A protein surface that mixes hydrophobic side chains with charged ones poses a double problem: a binder must cover the greasy groups without stranding a charge away from water. The site here, made largely of helices and an adjoining loop, belongs to a CBS domain-containing protein from unclassified Candidatus Omnitrophota.

Target sequence: MKIKCPYCGHENIAGADHCDKCLHSFTQKDLPTPGKDKVQKLIMTETVSNFISKIPPIIVSPETSVQEVIDKMQALPMKGCVLICNSKKKLLGIASIRDILLKVAGIVDEKKRNTFPVKNILTPNPECLDKDAPLSFALHKMFIGRFRHVPVLDNGVPIGVVSTRDIIEYFNKKK

Starting nanobody: QVQLQESGGGLVQAGGSLRLSCAASGNTLSTYFMGWYRQAPGKEREFVAAIILGVLPFYADSVKGRFTISRDNAKNTVYLQMNSLKPEDTAVYYCASDPGEYWGQGTQVTVSS

Here is the predicted structure of the unmutated complex.
Amino acid sequence: MKIKCPYCGHENIAGADHCDKCLHSFTQKDLPTPGKDKVQKLIMTETVSNFISKIPPIIVSPETSVQEVIDKMQALPMKGCVLICNSKKKLLGIASIRDILLKVAGIVDEKKRNTFPVKNILTPNPECLDKDAPLSFALHKMFIGRFRHVPVLDNGVPIGVVSTRDIIEYFNKKK
Amino acid sequence: QVQLQESGGGLVQAGGSLRLSCAASGNTLSTYFMGWYRQAPGKEREFVAAIILGVLPFYADSVKGRFTISRDNAKNTVYLQMNSLKPEDTAVYYCASDPGEYWGQGTQVTVSS
């Protein structure tokens, strides 16, 4: 019997200690304790794919200027982060509006932002989840690990982002 | 803006029990994470337990089976029941909301041999 890695989607033999492809450990310490609550049981069966924003993610190259990134993020509907991919659609990094405020504003001269590449401020190798990963793994990354945005992959290719805001809005409607 | 008020810390013998409380006030409509971190002298603050979305408990490995987190949503109060306490549980325990955005003042828990 095979199990799908919750981090990258690679098929592994059941009972493996770690993923053969991405090397992440298969420990179960991040899983919530099951209970009787009907909402809790639903959350434990949901996958991250059902929570990806319907608005497509902004994807740019590492050479894209931070000014172009800022312009894309401010276009309606506004985006809180961008994904940085190479030409083969491999995810290299993520940048948020917070990254731009901390690493660019007041530090990089406004005239130079059109030639300052996003690769200089990206967060490399972001924590990701496969589209079929349980929703609880995303909740752990967001609320315990403090990642406000988690890229979602389909066989290693980014298909979207799940965010703390999207999760909160979903569960506000269920109340 | 959320204010967090902790209570329930103290001195207890190893093997004993203690119950911490954390009451949240202010703009609590956005408190979808409430939980506990702890910090021993000379160590980094570490995660202990949290209730997420008002219903989902998560625990650090070091406390699973010994600690139980619960929340009274009407009172916006979380409780941490700490059983089978060990000297290594000695730390200042901090209540937190919205993963590290709001912190309580901390309450000392000391577990003697």

All structures and changes in binding described here are predicted, not measured. Residues are numbered sequentially along each chain, not by an antibody scheme. Each mutant is made from, and compared with, the current lead, which at first is the starting nanobody.

## Mutant 1: F58N

Phe58, in the binder's CDR2, rests against the target's Asp30, Leu31, Pro32, His140 and Ile144. Should the binder carry F58N, its predicted affinity will fall. The mutant cannot be placed reliably on the target, but a small polar amide probably covers this patch poorly.

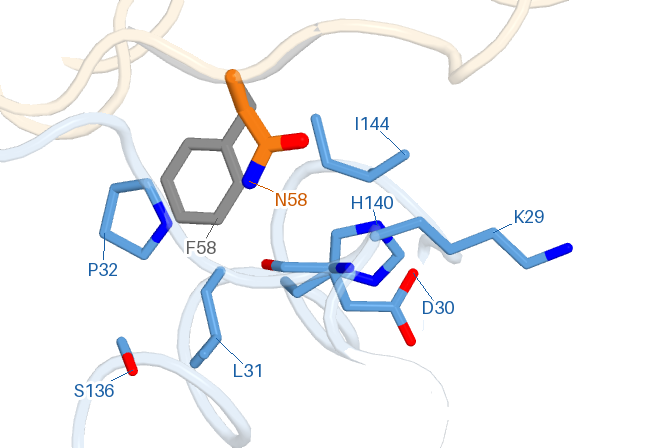
F58N laid onto the lead's pose, with the old side chain gray, the new one orange and target residues, including Pro32, His140 and Ile144, blue. The close-ups each come from a single predicted structure, whose polar contacts are dashed; the text counts only contacts that most of the models share.

## Mutant 2: F33G/I52T

Binder residues Phe33 (CDR1) and Ile52 (CDR2) both touch target Phe143, and Ile52 also meets target Ile144. Basically, F33G/I52T pushes modelled binding downward. No dependable structure results. Deleting a ring and making its neighbor polar plausibly leaves these hydrophobic target residues exposed.

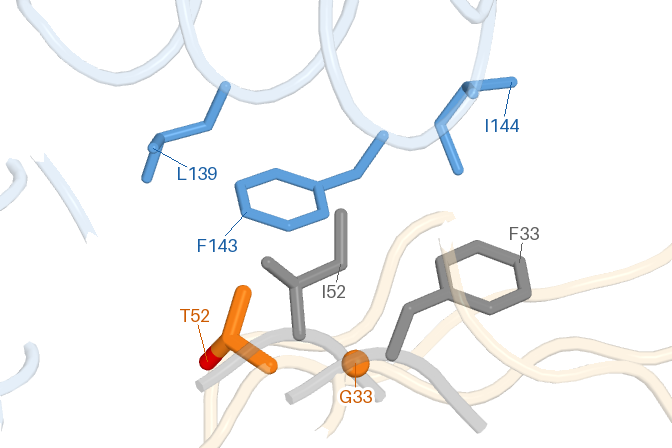
F33G/I52T laid onto the lead's pose, beside target Leu139, Phe143 and Ile144.

## Mutant 3: Y32W/L53M/L56I/G100W

In CDR1, Tyr32 contacts target Ile168 and hydrogen-bonds to Asn172. In CDR2, Leu53 meets target Leu139 and Phe171, and Leu56 meets target Gln40 and Ile43. Gly100 of CDR3 grazes target Arg146. Following Y32W/L53M/L56I/G100W, the nanobody is predicted to bind more weakly. Its position is uncertain, and although two bulky indoles may be hard to accommodate, no single edit can be blamed.

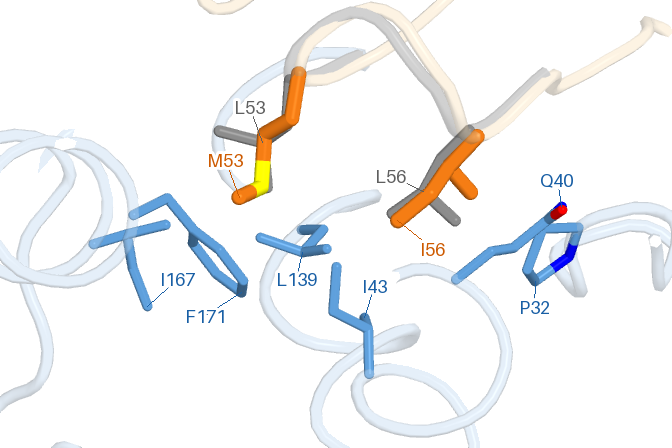
L53M and L56I laid onto the lead's pose, near target Gln40, Ile43, Leu139 and Phe171.

## Mutant 4: A50L/Y59W/P99Q/E101Q

In CDR2, Ala50 brushes target Ile144, and Tyr59 brushes target Lys29 and Thr33. In CDR3, Pro99 lies against target Phe143 and Arg146, its backbone hydrogen-bonding to the latter, while Glu101 forms a salt bridge with target Arg148. Should the binder carry A50L/Y59W/P99Q/E101Q, its computed affinity will drop. The new contacts are unresolved, though losing both a nonpolar ring and a charge pair could contribute.

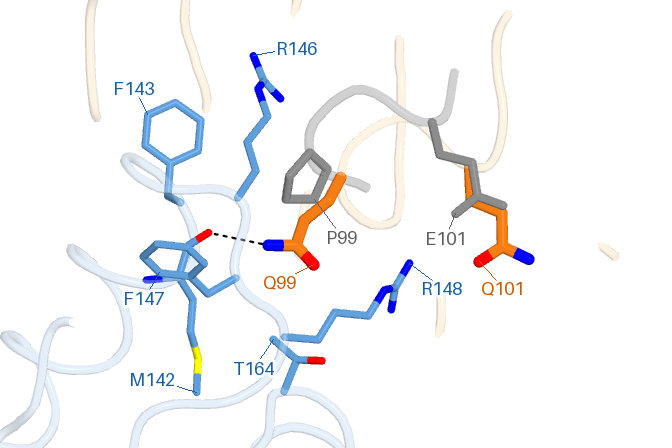
P99Q and E101Q with target Phe143, Arg146 and Arg148.

## Mutant 5: L56E/G100A

The binder's Leu56 leans on target Gln40 and Ile43, while its Gly100 hardly reaches target Arg146. In essence, L56E/G100A pushes predicted binding downward. With no trustworthy geometry, either a carboxylate beside a nonpolar side chain or the loss of glycine's flexibility might be responsible.

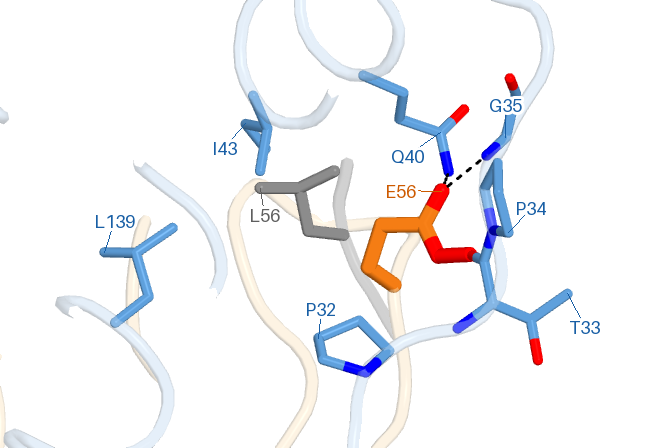
L56E with target Pro32, Gln40 and Ile43.

## Mutant 6: Y59F/G100V

Both binder positions are peripheral, with Tyr59 skimming target Lys29 and Thr33, and Gly100 skimming target Arg146. Following Y59F/G100V, the nanobody is expected to bind more weakly. No clear arrangement emerges, and such faint original contacts do not explain the loss. CDR3 may need a backbone shape that glycine adopts easily.

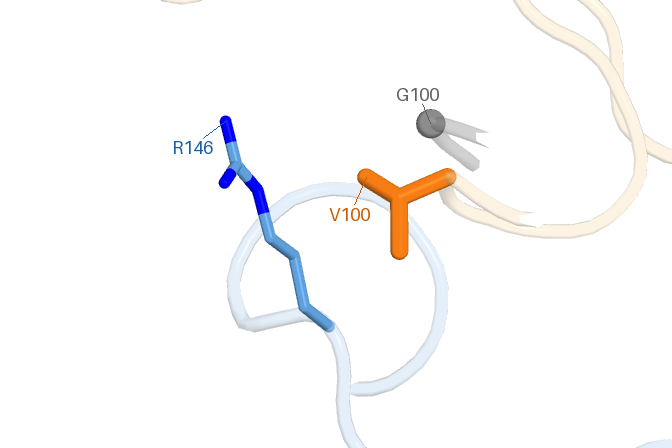
G100V beside target Arg146.

## Mutant 7: P99E

This edit puts an acid in place of binder Pro99, which touches target Phe143 and Arg146. Should the binder carry P99E, its modelled affinity will decline. Nearby target arginines might seem to invite a glutamate, but no reliable structure shows such a pairing. The position probably prefers a nonpolar group against the target's aromatic ring.

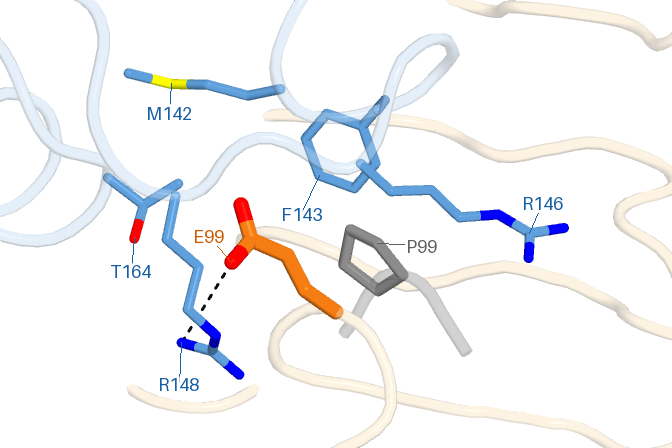
P99E among target Met142, Phe143, Arg146 and Arg148.

## Mutant 8: Y32R

Binder Tyr32 sits against target Ile168 and hydrogen-bonds to target Asn172. Basically, Y32R drives computed binding downward. Where the arginine settles is unclear, but its positive charge may be unwelcome near the target's lysine-rich C terminus.

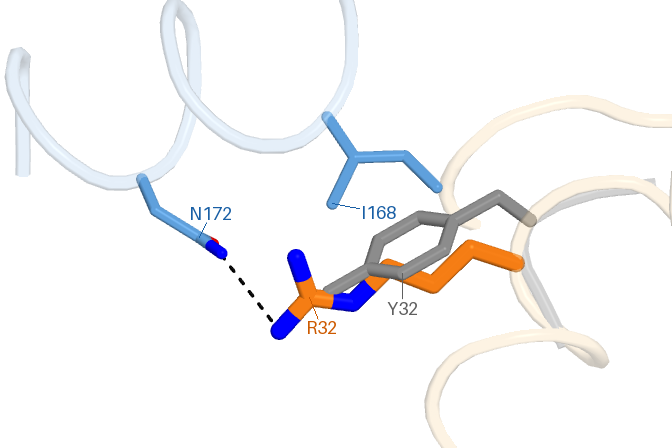
Y32R with target Ile168 and Asn172.

## Mutant 9: F58I/G100R

Binder Phe58 spans target Asp30 to Pro32 as well as His140 and Ile144, and binder Gly100 lies at the fringe of target Arg146. Following F58I/G100R, predicted binding is weaker. The complex is poorly defined. Repulsion between arginines is one possible cause and loss of the phenyl ring another, and this mutant cannot separate them.

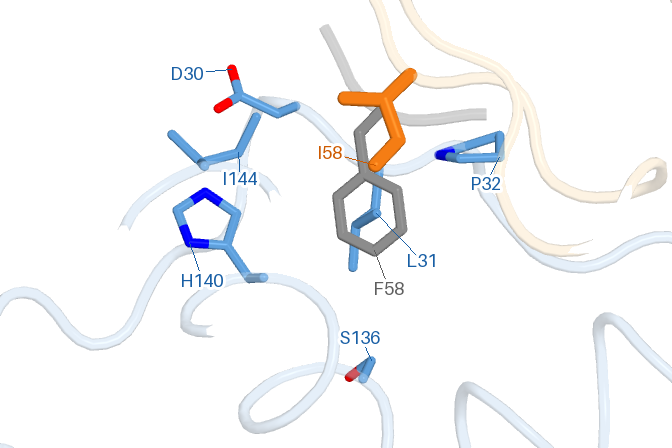
F58I with target Leu31, Pro32, His140 and Ile144.

## Mutant 10: Y32E/L56I/F58L/E101D

These edits involve all three binder loops. Tyr32 contacts target Ile168 and Asn172, Leu56 meets target Gln40 and Ile43, Phe58 covers the patch around target Pro32 and His140, and Glu101 pairs with target Arg148. Should the binder carry Y32E/L56I/F58L/E101D, its expected affinity will fall. No credible structure is available to locate the cause. The starting nanobody remains the current lead.

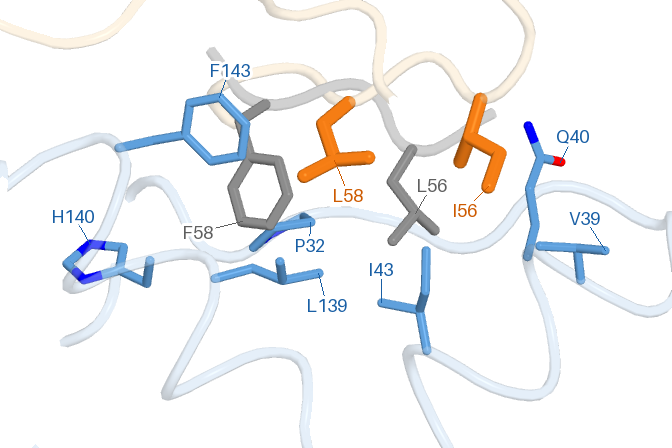
L56I and F58L near target Pro32, Gln40, Ile43 and His140.

## Mutant 11: F58I/P99V

Branched aliphatic residues replace binder Phe58, which reaches from target Asp30, Leu31 and Pro32 to His140 and Ile144, and binder Pro99, which touches target Phe143 and Arg146. Put simply, F58I/P99V pushes predicted binding sharply upward, and this mutant becomes the current lead.

Ile58 keeps only target Pro32. Val99 loses the backbone hydrogen bond but adds target Met142 to Phe143 and Arg146. Elsewhere, binder Phe33 gains target Thr164, Ile167 and Ile168, while binder Ile52 and Leu53 release target Ile144 and Leu139, respectively. Replacing proline may let CDR3 and its neighbors settle more closely onto the hydrophobic surface. However, neither edit is tested alone, so the gain belongs to the pair.

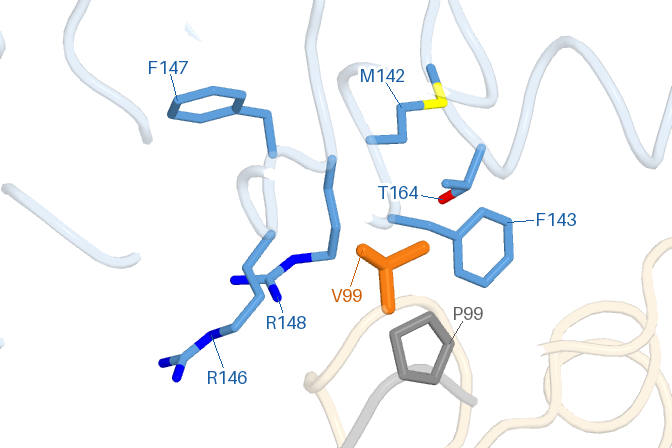
P99V with target Met142, Phe143 and Arg146.

## Mutant 12: L56Y

In the current lead, Leu56 touches target Pro32, Gln40 and Ile43. Following L56Y, the nanobody is predicted to bind more strongly, and the edit is carried forward.

Tyr56 lies against target Ile43 and Met44, and binder Ile58 now reaches target Leu139 and His140. Binder Asp61 no longer sits near the like-charged target Asp30, although binder Lys64 loses its hydrogen bond to the backbone of target Lys29. The broad ring probably suits this nonpolar stretch of helix, and reduced repulsion may help.

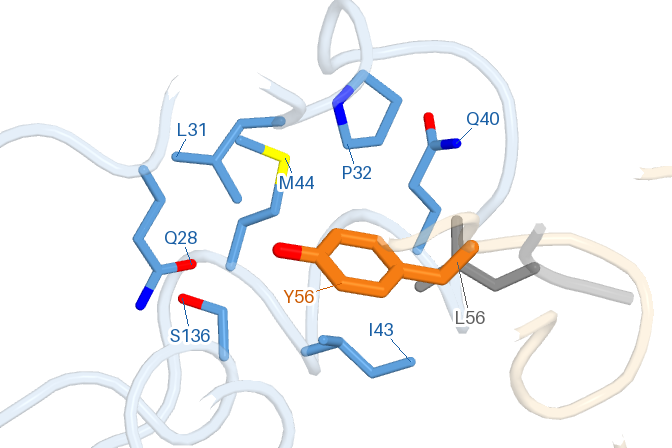
L56Y with target Pro32, Gln40, Ile43 and Met44.

## Mutant 13: L53M

Binder Leu53 now contacts target Val39 and Phe171. Should the binder carry L53M, its computed affinity will hold roughly steady, so the current lead stays.

Met53 touches the same residues, suggesting that either hydrophobic side chain serves. Binder Tyr32 gains a hydrogen bond to target Lys175 and binder Ile58 a contact with target Phe143, perhaps offset by a lost salt bridge between binder Glu101 and target Arg98.

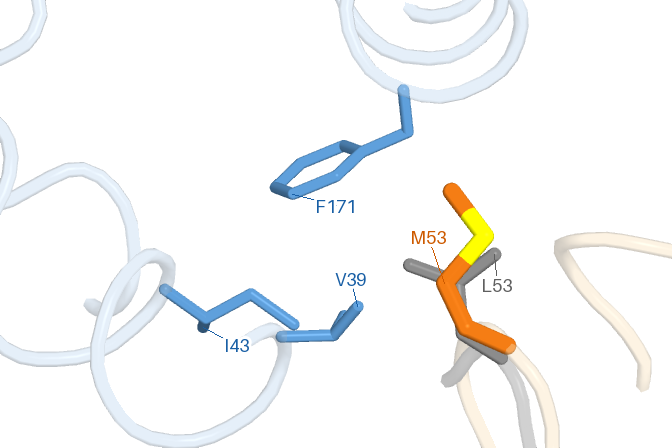
L53M with target Val39, Ile43 and Phe171.

## Mutant 14: Y32E

Binder Tyr32 still touches target Ile168 and hydrogen-bonds to Asn172. Basically, Y32E moves modelled binding almost nowhere, and the current lead is unchanged. Glu32 trades those contacts for a salt bridge with target Lys175, apparently an even exchange. That lysine may also explain why arginine fares poorly here in the starting nanobody.

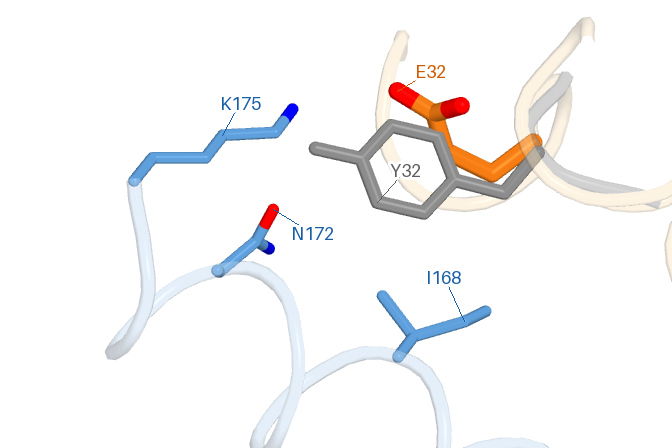
Y32E with target Ile168, Asn172 and Lys175.

## Mutant 15: L29D/Y56L/I58L/V99F

In the binder, Leu29 of CDR1 touches target Ile168, Tyr56 meets target Ile43 and Met44, Ile58 meets target Leu139 and His140, and Val99 contacts target Phe143, Arg146 and Arg148. Following L29D/Y56L/I58L/V99F, the nanobody is predicted to bind far more weakly, and the edits are dropped.

Asp29 pairs with target Lys175, Leu56 returns to its earlier partners, and Leu58 shifts to target Phe143. Phe99 leaves the arginines and lies among target Leu139, Met142, Phe143, Thr164 and Ile168. Meanwhile, binder Tyr32 loses target Ile168 and Asn172, and binder Phe33 loses target Thr164. The large ring may displace CDR1, but the mutant also reverses the favorable L56Y, so the loss may have several causes.

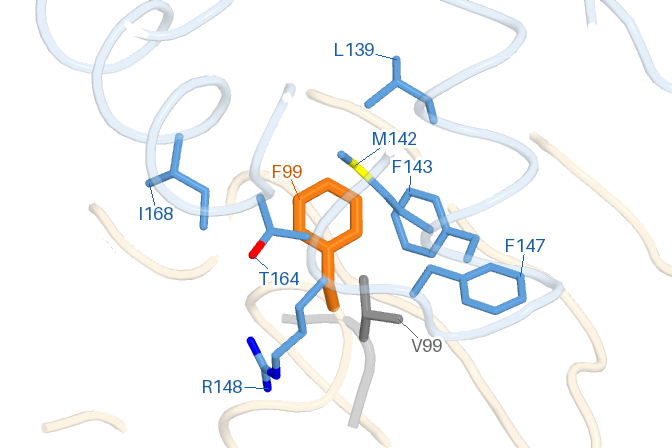
V99F among target Leu139, Met142, Phe143, Thr164 and Ile168.

## Mutant 16: T28S/Y32E/L53M/V99I

Binder Thr28, in CDR1, has no consistent partner. Tyr32 meets target Ile168 and Asn172, Leu53 meets target Val39 and Phe171, and Val99 meets target Phe143, Arg146 and Arg148. Should the binder carry T28S/Y32E/L53M/V99I, its predicted affinity will rise, and all four edits are kept.

Ser28 just brushes target Arg165, Glu32 touches target Ile168 while pairing with Lys175, and Met53 keeps leucine's partners. Ile99 adds target Met142 and Thr164 to valine's contacts. Binder Arg45 meets target Arg146, and binder Glu101 exchanges target Arg98 and Arg148 for Arg165. Since Y32E and L53M are each about neutral alone, fuller packing by Ile99 is a plausible explanation, but T28S or cooperation among the edits cannot be excluded.

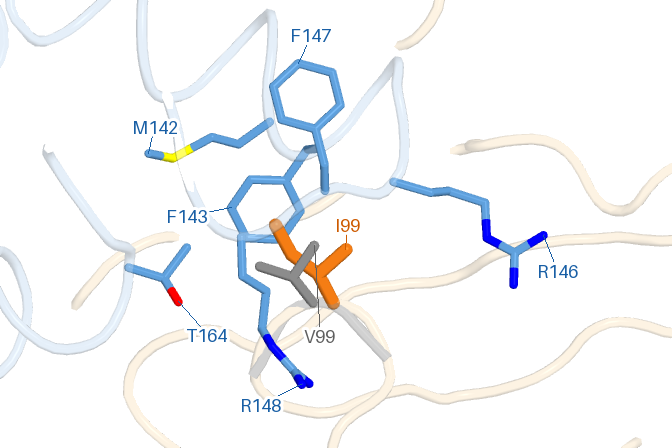
V99I, with the previous lead laid onto the new pose, among target Met142, Phe143, Arg146, Arg148 and Thr164.

## What the target asks of a binder

The best design overall is mutant 16, which differs from the start by T28S/Y32E/L53M/L56Y/F58I/P99I. Its predicted binding is far better than the starting nanobody's, though the modelled interface is only moderately certain.

Final sequence: QVQLQESGGGLVQAGGSLRLSCAASGNSLSTEFMGWYRQAPGKEREFVAAIIMGVYPIYADSVKGRFTISRDNAKNTVYLQMNSLKPEDTAVYYCASDIGEYWGQGTQVTVSS

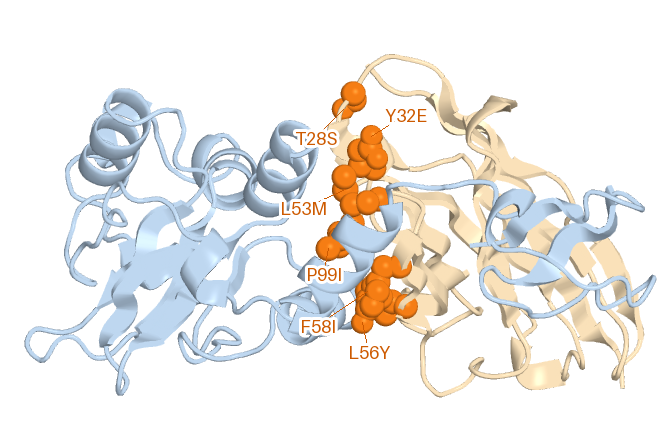
The whole final complex, with the target pale blue, the binder pale orange and side chains that differ from the start as orange spheres.

The predictions favor a hydrophobic core around target Phe143, supplied by the binder's Phe33, Phe47, Ala50, Ile52 and Ile99. Medium-sized, beta-branched side chains appear in the best designs at binder positions 58 and 99, although they always arrive with other edits. The clearest individual gain is tyrosine at binder position 56, which in the final model lies against target Ile43 and hydrogen-bonds to His140. Binder position 53 accepts leucine or methionine against target Val39 and Phe171.

Around this core, the favored design sets acids against the target's bases: binder Glu32 pairs with target Lys175, although tyrosine does about as well there, and binder Asp98 and Glu101 pair with target Arg165.

In the binder, the predictions argue against asparagine at 58, glutamate at 99 and arginine at 32. On the weaker evidence of combined edits, they also discourage phenylalanine at 99, shrinking Phe33 and Ile52 together, and replacing Gly100.